The starting design was a nanobody (VHH) directed against a DUF304 domain-containing protein from Tsukamurella.

Target sequence: MSDLSWPAARIVGRTAIRGYLELGDSHLRFRPAGLAAKMQGAPFAVQLRHLAGAGVVETTGLLRRGKHRLCVTLGDASEQVFDVSRPDEVAAAIRERIPGGAA

Starting nanobody: QVQLQESGGGLVQAGGSLRLSCAASGITFDIAYMAWYRQTPGKQRERIAIILRSGYTYYVDSVKGRFTISRDDAKNTMYLQMNSLIPEDTAVYYCNLAIYEGSRLEDFWGRGTQVTVSS

The two are predicted to dock like this:
Amino acid sequence: MSDLSWPAARIVGRTAIRGYLELGDSHLRFRPAGLAAKMQGAPFAVQLRHLAGAGVVETTGLLRRGKHRLCVTLGDASEQVFDVSRPDEVAAAIRERIPGGAA
Amino acid sequence: QVQLQESGGGLVQAGGSLRLSCAASGITFDIAYMAWYRQTPGKQRERIAIILRSGYTYYVDSVKGRFTISRDDAKNTMYLQMNSLIPEDTAVYYCNLAIYEGSRLEDFWGRGTQVTVSS
Repeated sequence: MSDLSWPAARIVGRTAIRGYLELGDSHLRFRPAGLAAKMQGAPFAVQLRHLAGAGVVETTGLLRRGKHRLCVTLGDASEQVFDVSRPDEVAAAIRERIPGGAA
Repeated sequence: QVQLQESGGGLVQAGGSLRLSCAASGITFDIAYMAWYRQTPGKQRERIAIILRSGYTYYVDSVKGRFTISRDDAKNTMYLQMNSLIPEDTAVYYCNLAIYEGSRLEDFWGRGTQVTVSS
């Protein structure tokens, strides 16, 4: 399968770190853009088989009310939140590649 | 619509075993995961085991090595094998099914089954 890539911001606490969300055959990765973003320590990778889900959430924090974001949930209950264009389409692409597929 | 029915609870002596079952019906959407929770009076429900659609499983530390979650996709049934039970395992156990409806994750719950472990 071809790799997919989207411009994205990874939300860590109150910080949004710009970069790219990359979807391969077995992993979901976030690569920060530029040297300064990498120095802020925001790269991320997870094997798709460890995902509990990928969906859209409405942000309910003080600073980000009403914004729809991609939320990736891992089996240990941890979450990763991203700003991306069309988060519903990105979530669907991720879910499609989670092993054990729907149906 | 989606219905979950737990069975297999009851009274057991410490050191004993029980197997809980959760039969699911009415599933028409994409399943994200299945899980077991437990609750004691006055406390929040705690997720103790989860099985992802990839088949990977996760457990809280208090049950690791003693409890095993599994599923039978042909029967739409999830199981929790509970070995080496201790009185602290006494709780109401709930079956949980998470389903995507579009981009939203929705949880469904069983009514619960009581497990009581006597010392």

All structures and binding effects described here were computed, not measured. Residues are numbered sequentially along each chain, without an antibody numbering scheme.

Much of the modelled interface came from the binder's CDR2 loop. Leu52 lay against the target's His50, Ala52 and Gly75, while Arg53 reached the target's Arg95, Ile98 and Gly101. Ser54, Tyr56 and Tyr58 formed hydrogen bonds around the target's Arg49 and His50.

From CDR3, Tyr100 rested on the target strand at Gly53 and Ala54, and Ser103 paired backbones with target Val56. Tyr33 of CDR1 covered target Ala52, and framework Arg47 hydrogen-bonded to the backbone of target Gly75. Each trial altered the best design so far, called the incumbent.

## Trial 1: S54F/S103E

Binder Ser54 had hydrogen-bonded to the target backbone at Arg49 and Pro99, and Ser103 had touched target Val56 and Asp88. After S54F/S103E, predicted affinity was far lower, and the starting design stayed. The variant could not be placed reliably. A bulky ring at 54 or a negative charge beside target Asp88 could each have been responsible.

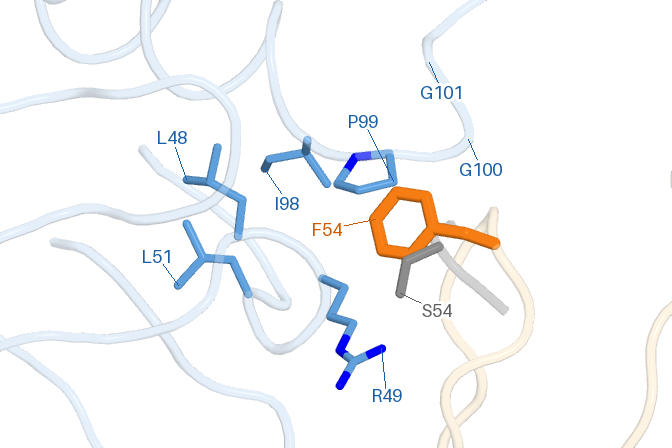
S54F overlaid on the earlier pose near target Arg49 and Pro99, with the old side chain gray, the new one orange and target residues blue. These views use one predicted model apiece and draw its polar contacts as dashes; a bond that most other predictions lack is treated as absent in the text.

## Trial 2: E106V/D107E

Neither Glu106 nor Asp107 in CDR3 had touched the target consistently. The E106V/D107E variant showed better predicted binding and became the incumbent. The new residues made no lasting contact either, so contacts did not explain the gain. Removing a charge or changing the loop's preferred shape may have helped.

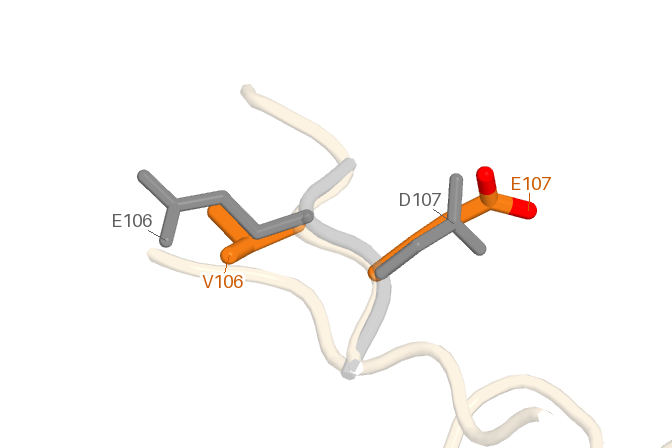
E106V/D107E, with no target residue close enough to draw.

## Trial 3: D30N

Asp30 in CDR1 had only grazed target Ala102. D30N brought essentially no change in predicted binding and was not kept. Asn30 had no stable contact, suggesting that the charge at this edge mattered little.

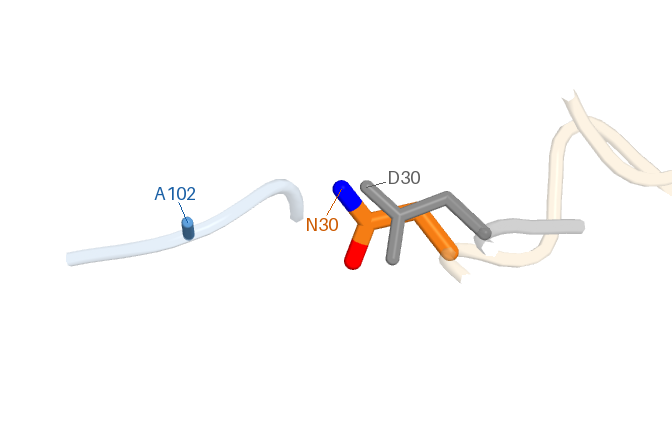
D30N beside target Ala102.

## Trial 4: I50L/R53K

Binder Ile50 had brushed target Gly75. Arg53 had lain against target Ile98, Gly100 and Gly101, hydrogen-bonding to the Gly100 backbone. After I50L/R53K, the binder was predicted to hold on more loosely than the incumbent, which stayed.

Leu50 settled against target Gly75 and Leu52 gained contact with target Leu51, but Lys53 lost the hydrogen bond and the Ile98 contact. Lysine may have been a poor stand-in for arginine's broad, hydrogen-donating guanidinium group, though neither substitution was tested alone.

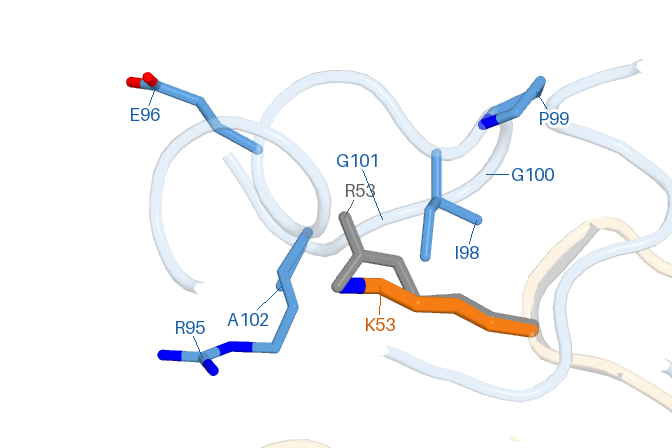
R53K near target Arg95, Ile98, Gly100 and Gly101.

## Trial 5: S54A/Y58S

Binder Ser54 had bonded to the target backbone, while Tyr58 had hydrogen-bonded to target His50 and covered Gly75 and Asp76. When S54A/Y58S went into the binder, predicted affinity fell sharply, and the pair was dropped. No dependable binding arrangement emerged. Losing the serine hydroxyl, the aromatic ring or both probably weakened CDR2's grip.

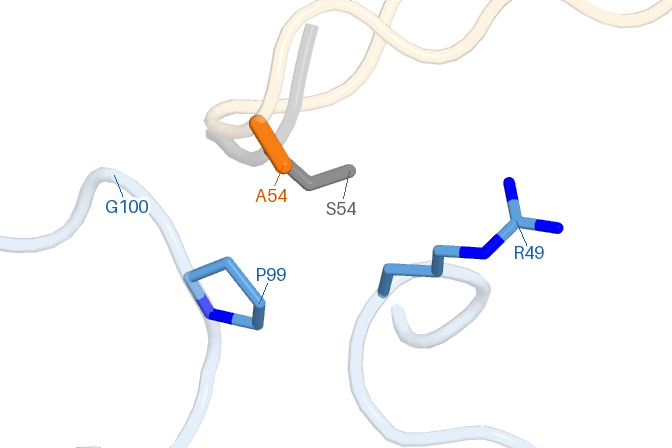
S54A near target Arg49, Pro99 and Gly100.

## Trial 6: F29G

Phe29 in CDR1 had made no persistent target contact. Applied to the incumbent, F29G was predicted to be roughly neutral and was not adopted. Gly29 also stayed clear of the target, so the ring apparently contributed little to binding.

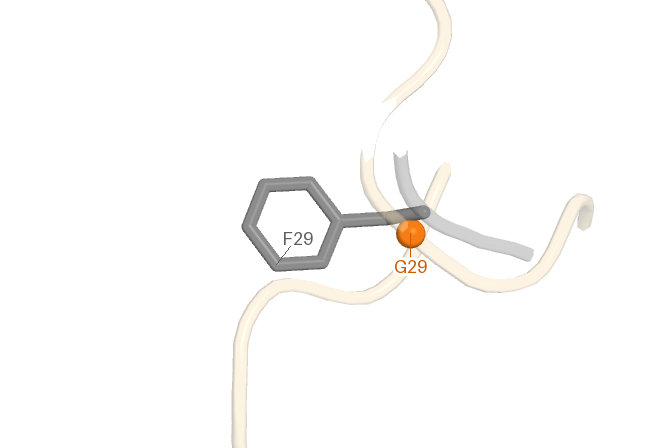
F29G, with no target residue near enough to show.

## Trial 7: A32L/I50Q

Binder Ala32 and Ile50 had lightly touched target Ala52 and Gly75, respectively. After A32L/I50Q, computed affinity was much lower, and the incumbent stood. The variant's position was too uncertain to read contacts from. Leucine may have crowded a small space, or glutamine may have put a polar group where it lacked partners.

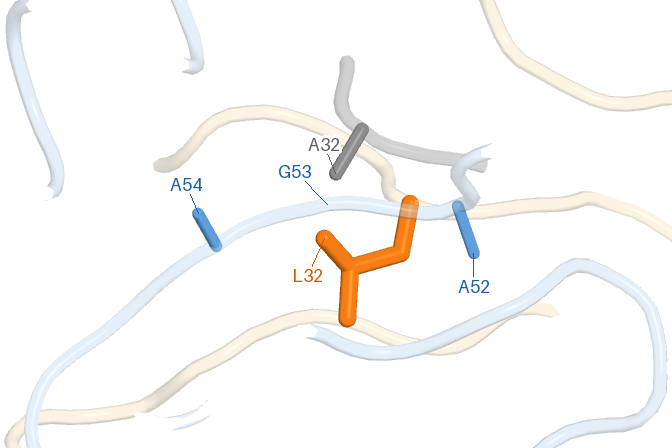
A32L near target Ala52, Gly53 and Ala54.

## Trial 8: A98G

Binder Ala98, at the base of CDR3, had no regular contact with the target. The A98G variant showed better modelled binding and became the incumbent, carrying E106V/D107E with it.

Gly98 made no stable contact itself, but Tyr100 now reached target Gly55 and Ser103 hydrogen-bonded to the backbone of target Asp88. Glycine takes less room and allows more backbone angles, which may have let the loop settle closer.

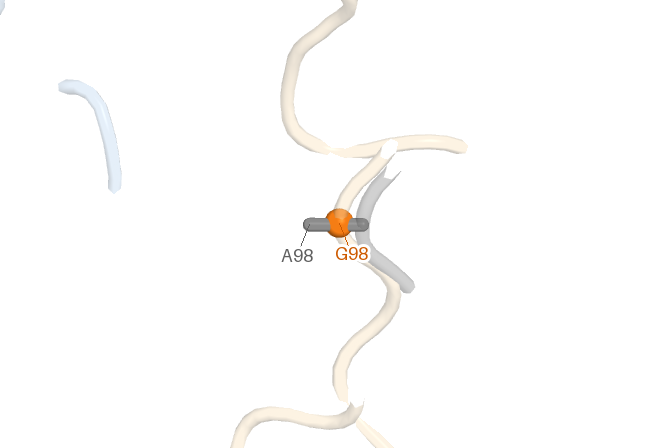
A98G, with no target residue within drawing range.

## Trial 9: S54N/Y100N

Binder Ser54 had bridged target Arg49 and Pro99. Tyr100 had covered target Gly53 through Gly55 and Arg95, hydrogen-bonding to the Ala54 backbone. S54N/Y100N gave a far worse predicted binder and was discarded. No trustworthy complex resulted. Asparagine is bulkier than serine and lacks tyrosine's broad face, so it could have fitted poorly at either site.

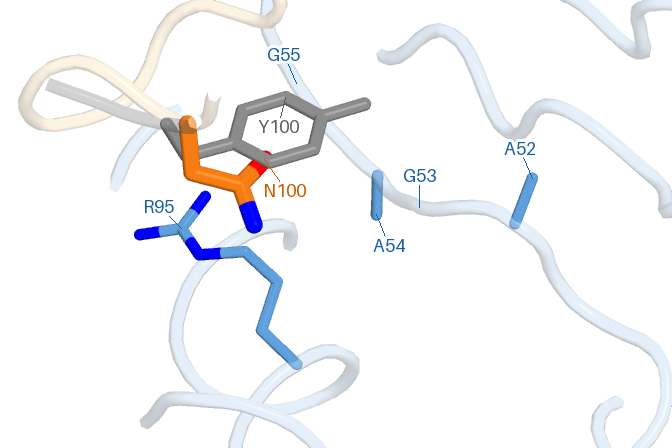
Y100N beside target Ala52 through Gly55 and Arg95.

## Trial 10: Y58N

Binder Tyr58 had bonded to target His50 and rested on Gly75 and Asp76. After Y58N, the binder was expected to grip more loosely than the incumbent, so tyrosine stayed. Asn58 only skimmed target Gly75. The short polar side chain apparently replaced neither the ring's packing nor its hydrogen bond.

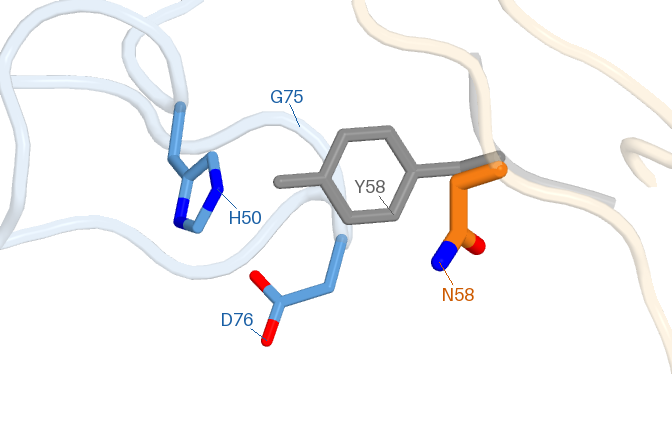
Y58N near target His50, Gly75 and Asp76.

## Trial 11: S54G

Binder Ser54 had nestled against target Arg49 and Pro99, bonding to the Arg49 backbone through its hydroxyl. With S54G in the binder, predicted affinity fell steeply, and serine was retained.

Gly54 kept the backbone hydrogen bond to target Pro99 but lost the Arg49 bond and the packing. This single substitution pointed to the serine side chain as an anchor, although glycine's flexibility may have added to the cost.

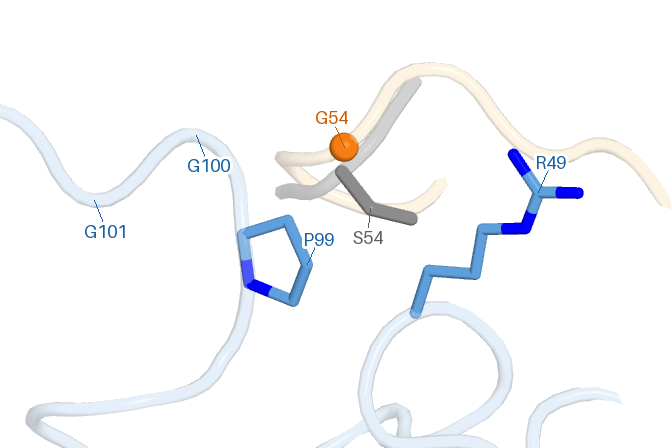
S54G near target Arg49 and Pro99 through Gly101.

## Trial 12: Y58V

This substitution again removed the binder tyrosine that met target His50, Gly75 and Asp76. Applied to the incumbent, Y58V was computed to be about neutral and was not carried forward.

Val58 still pressed on target Gly75, although the His50 bond and Asp76 contact were gone and binder Tyr33 lost its contact with target Ala52. Set beside Y58N, this suggested that nonpolar packing on Gly75 mattered more than the hydrogen bond.

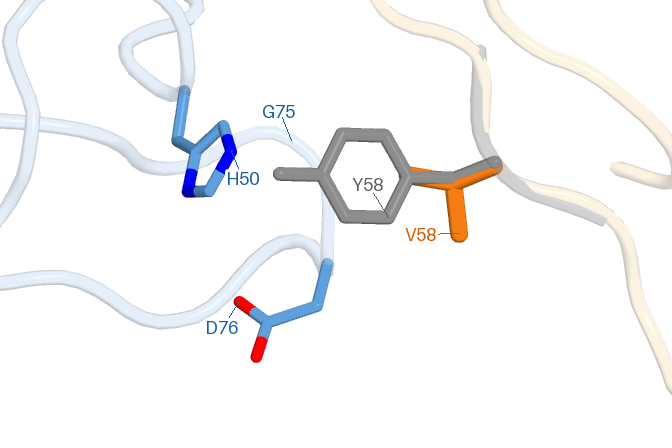
Y58V near target His50, Gly75 and Asp76.

## Trial 13: L52Y/Y56H

Binder Leu52 had sat among target His50, Ala52 and Gly75, and Tyr56 had leaned on the same histidine. After L52Y/Y56H, predicted affinity was far lower, and the incumbent remained. The variant had no convincing placement. Tyrosine may have been too large for the leucine's niche, but the smaller, more polar ring at 56 could also have contributed.

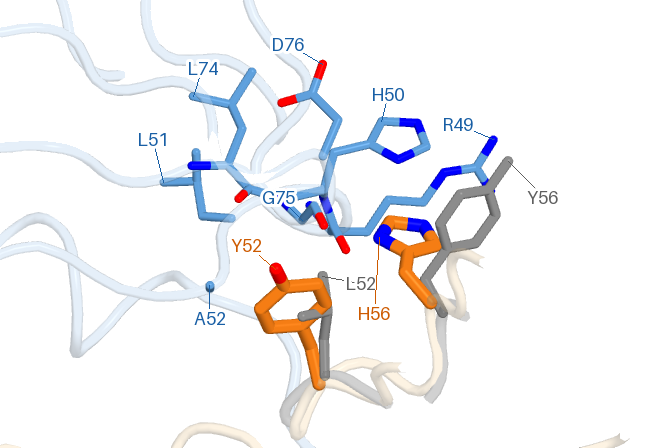
L52Y/Y56H overlaid on the earlier pose near target Arg49, His50, Ala52 and Gly75.

## Trial 14: Y56S/Y100L

Binder Tyr56 had touched target His50, while Tyr100 had spanned target Gly53 through Gly55 and Arg95. The Y56S/Y100L variant showed much poorer predicted binding and was set aside. Its contacts could not be assigned with confidence. Flat rings suit histidine and exposed glycine-rich backbone, so losing either one was a plausible cause.

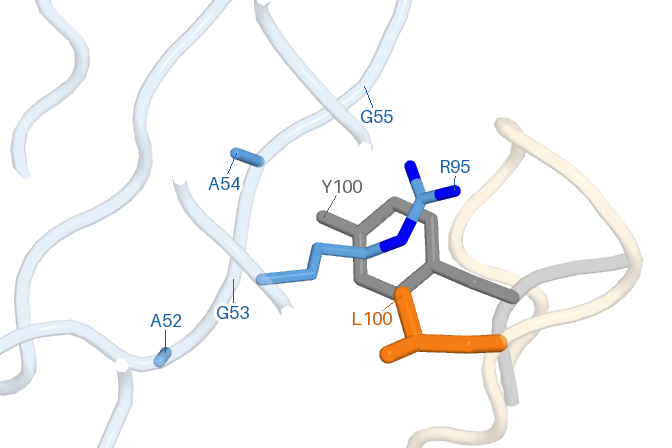
Y100L beside target Ala52 through Gly55 and Arg95.

## Trial 15: G98A/E107D

This pair restored the starting residues in place of binder Gly98 and Glu107, neither of which had a lasting target contact. G98A/E107D made a worse predicted binder and was rejected.

The restored residues also lacked stable contacts, but Tyr100 lost its packing on target Gly53 and Ala54, and Arg53 lost a hydrogen bond to the backbone of target Ile98. This fitted an indirect role for binder Gly98 in seating CDR3, though E107D may have shared the cost.

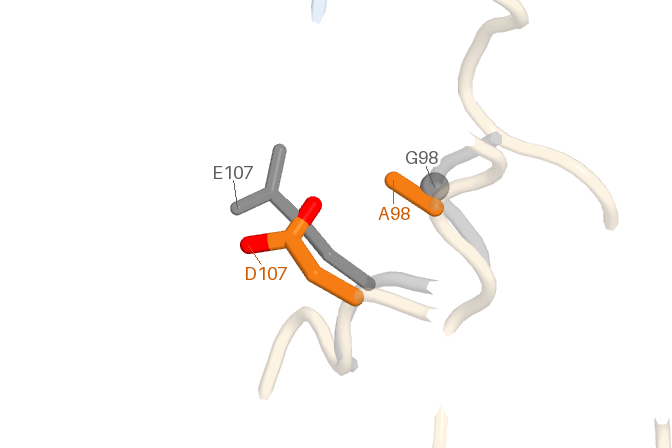
G98A/E107D, with no target residue close enough to appear.

## Trial 16: I50H/Y56M

Binder Ile50 had scarcely reached target Gly75, and Tyr56 had rested on target His50. After I50H/Y56M, the modelled hold was looser than the incumbent's, and neither substitution was kept.

The binder's new His50 hydrogen-bonded to the backbone of target Gly75, and Met56 touched target Arg49 and His50. However, binder Arg47 lost its own bond to Gly75, and Tyr33 came off target Ala52. The new contacts seemed to come at the expense of existing ones.

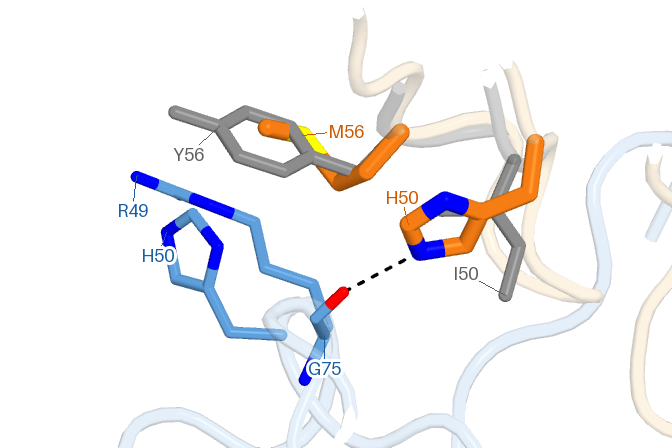
I50H/Y56M near target Arg49, His50 and Gly75.

## Trial 17: Y33I

Tyr33 in CDR1 had lain against target Ala52. When Y33I was introduced, predicted affinity fell greatly, and the incumbent stayed.

Ile33 still touched Ala52, but hydrogen bonds disappeared from binder Arg47, Tyr58 and Ser103 to target Gly75, His50 and Asp88, respectively. The tyrosine probably helped orient the wider binding surface, beyond making its own contact.

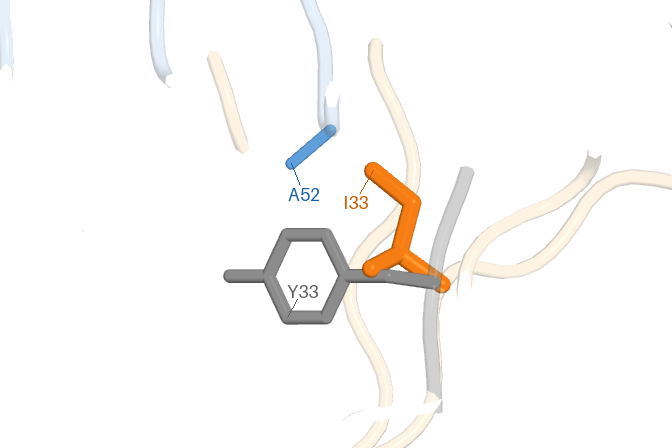
Y33I beside target Ala52.

## The final design

The best design was the incumbent from trial 8, carrying A98G/E106V/D107E.

Final sequence: QVQLQESGGGLVQAGGSLRLSCAASGITFDIAYMAWYRQTPGKQRERIAIILRSGYTYYVDSVKGRFTISRDDAKNTMYLQMNSLIPEDTAVYYCNLGIYEGSRLVEFWGRGTQVTVSS

It was predicted to bind far better than the starting design, with moderate confidence in the modelled interface. None of its substituted residues touched the target consistently.

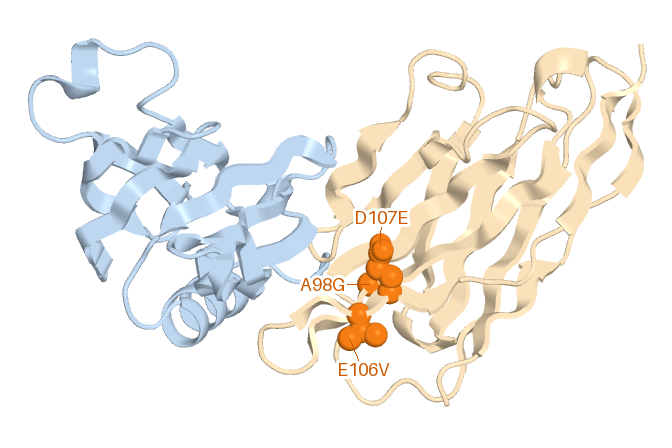
The final complex, with the target pale blue, the binder pale orange and side chains that differ from the start as orange spheres.

The predictions favored a binder that recognized the target's exposed backbone and small side chains. The clearest requirements were a small hydroxyl-bearing serine at binder position 54, tucked between target Arg49 and Pro99, and tyrosine at binder position 33. Position 58 accepted tyrosine or valine to cover target Gly75. Glycine at binder position 98 was favored, as were Val106 and Glu107 together, probably through effects on CDR3.

Paired substitutions gave less certain support for a moderately sized aliphatic Leu52, a hydrogen-donating Arg53, and aromatic Tyr56 and Tyr100 in the binder. The predictions argued against replacing Ser54, putting a short polar residue at 58, adding bulk at 32 together with polarity at 50, or gaining a new contact by disturbing its neighbors.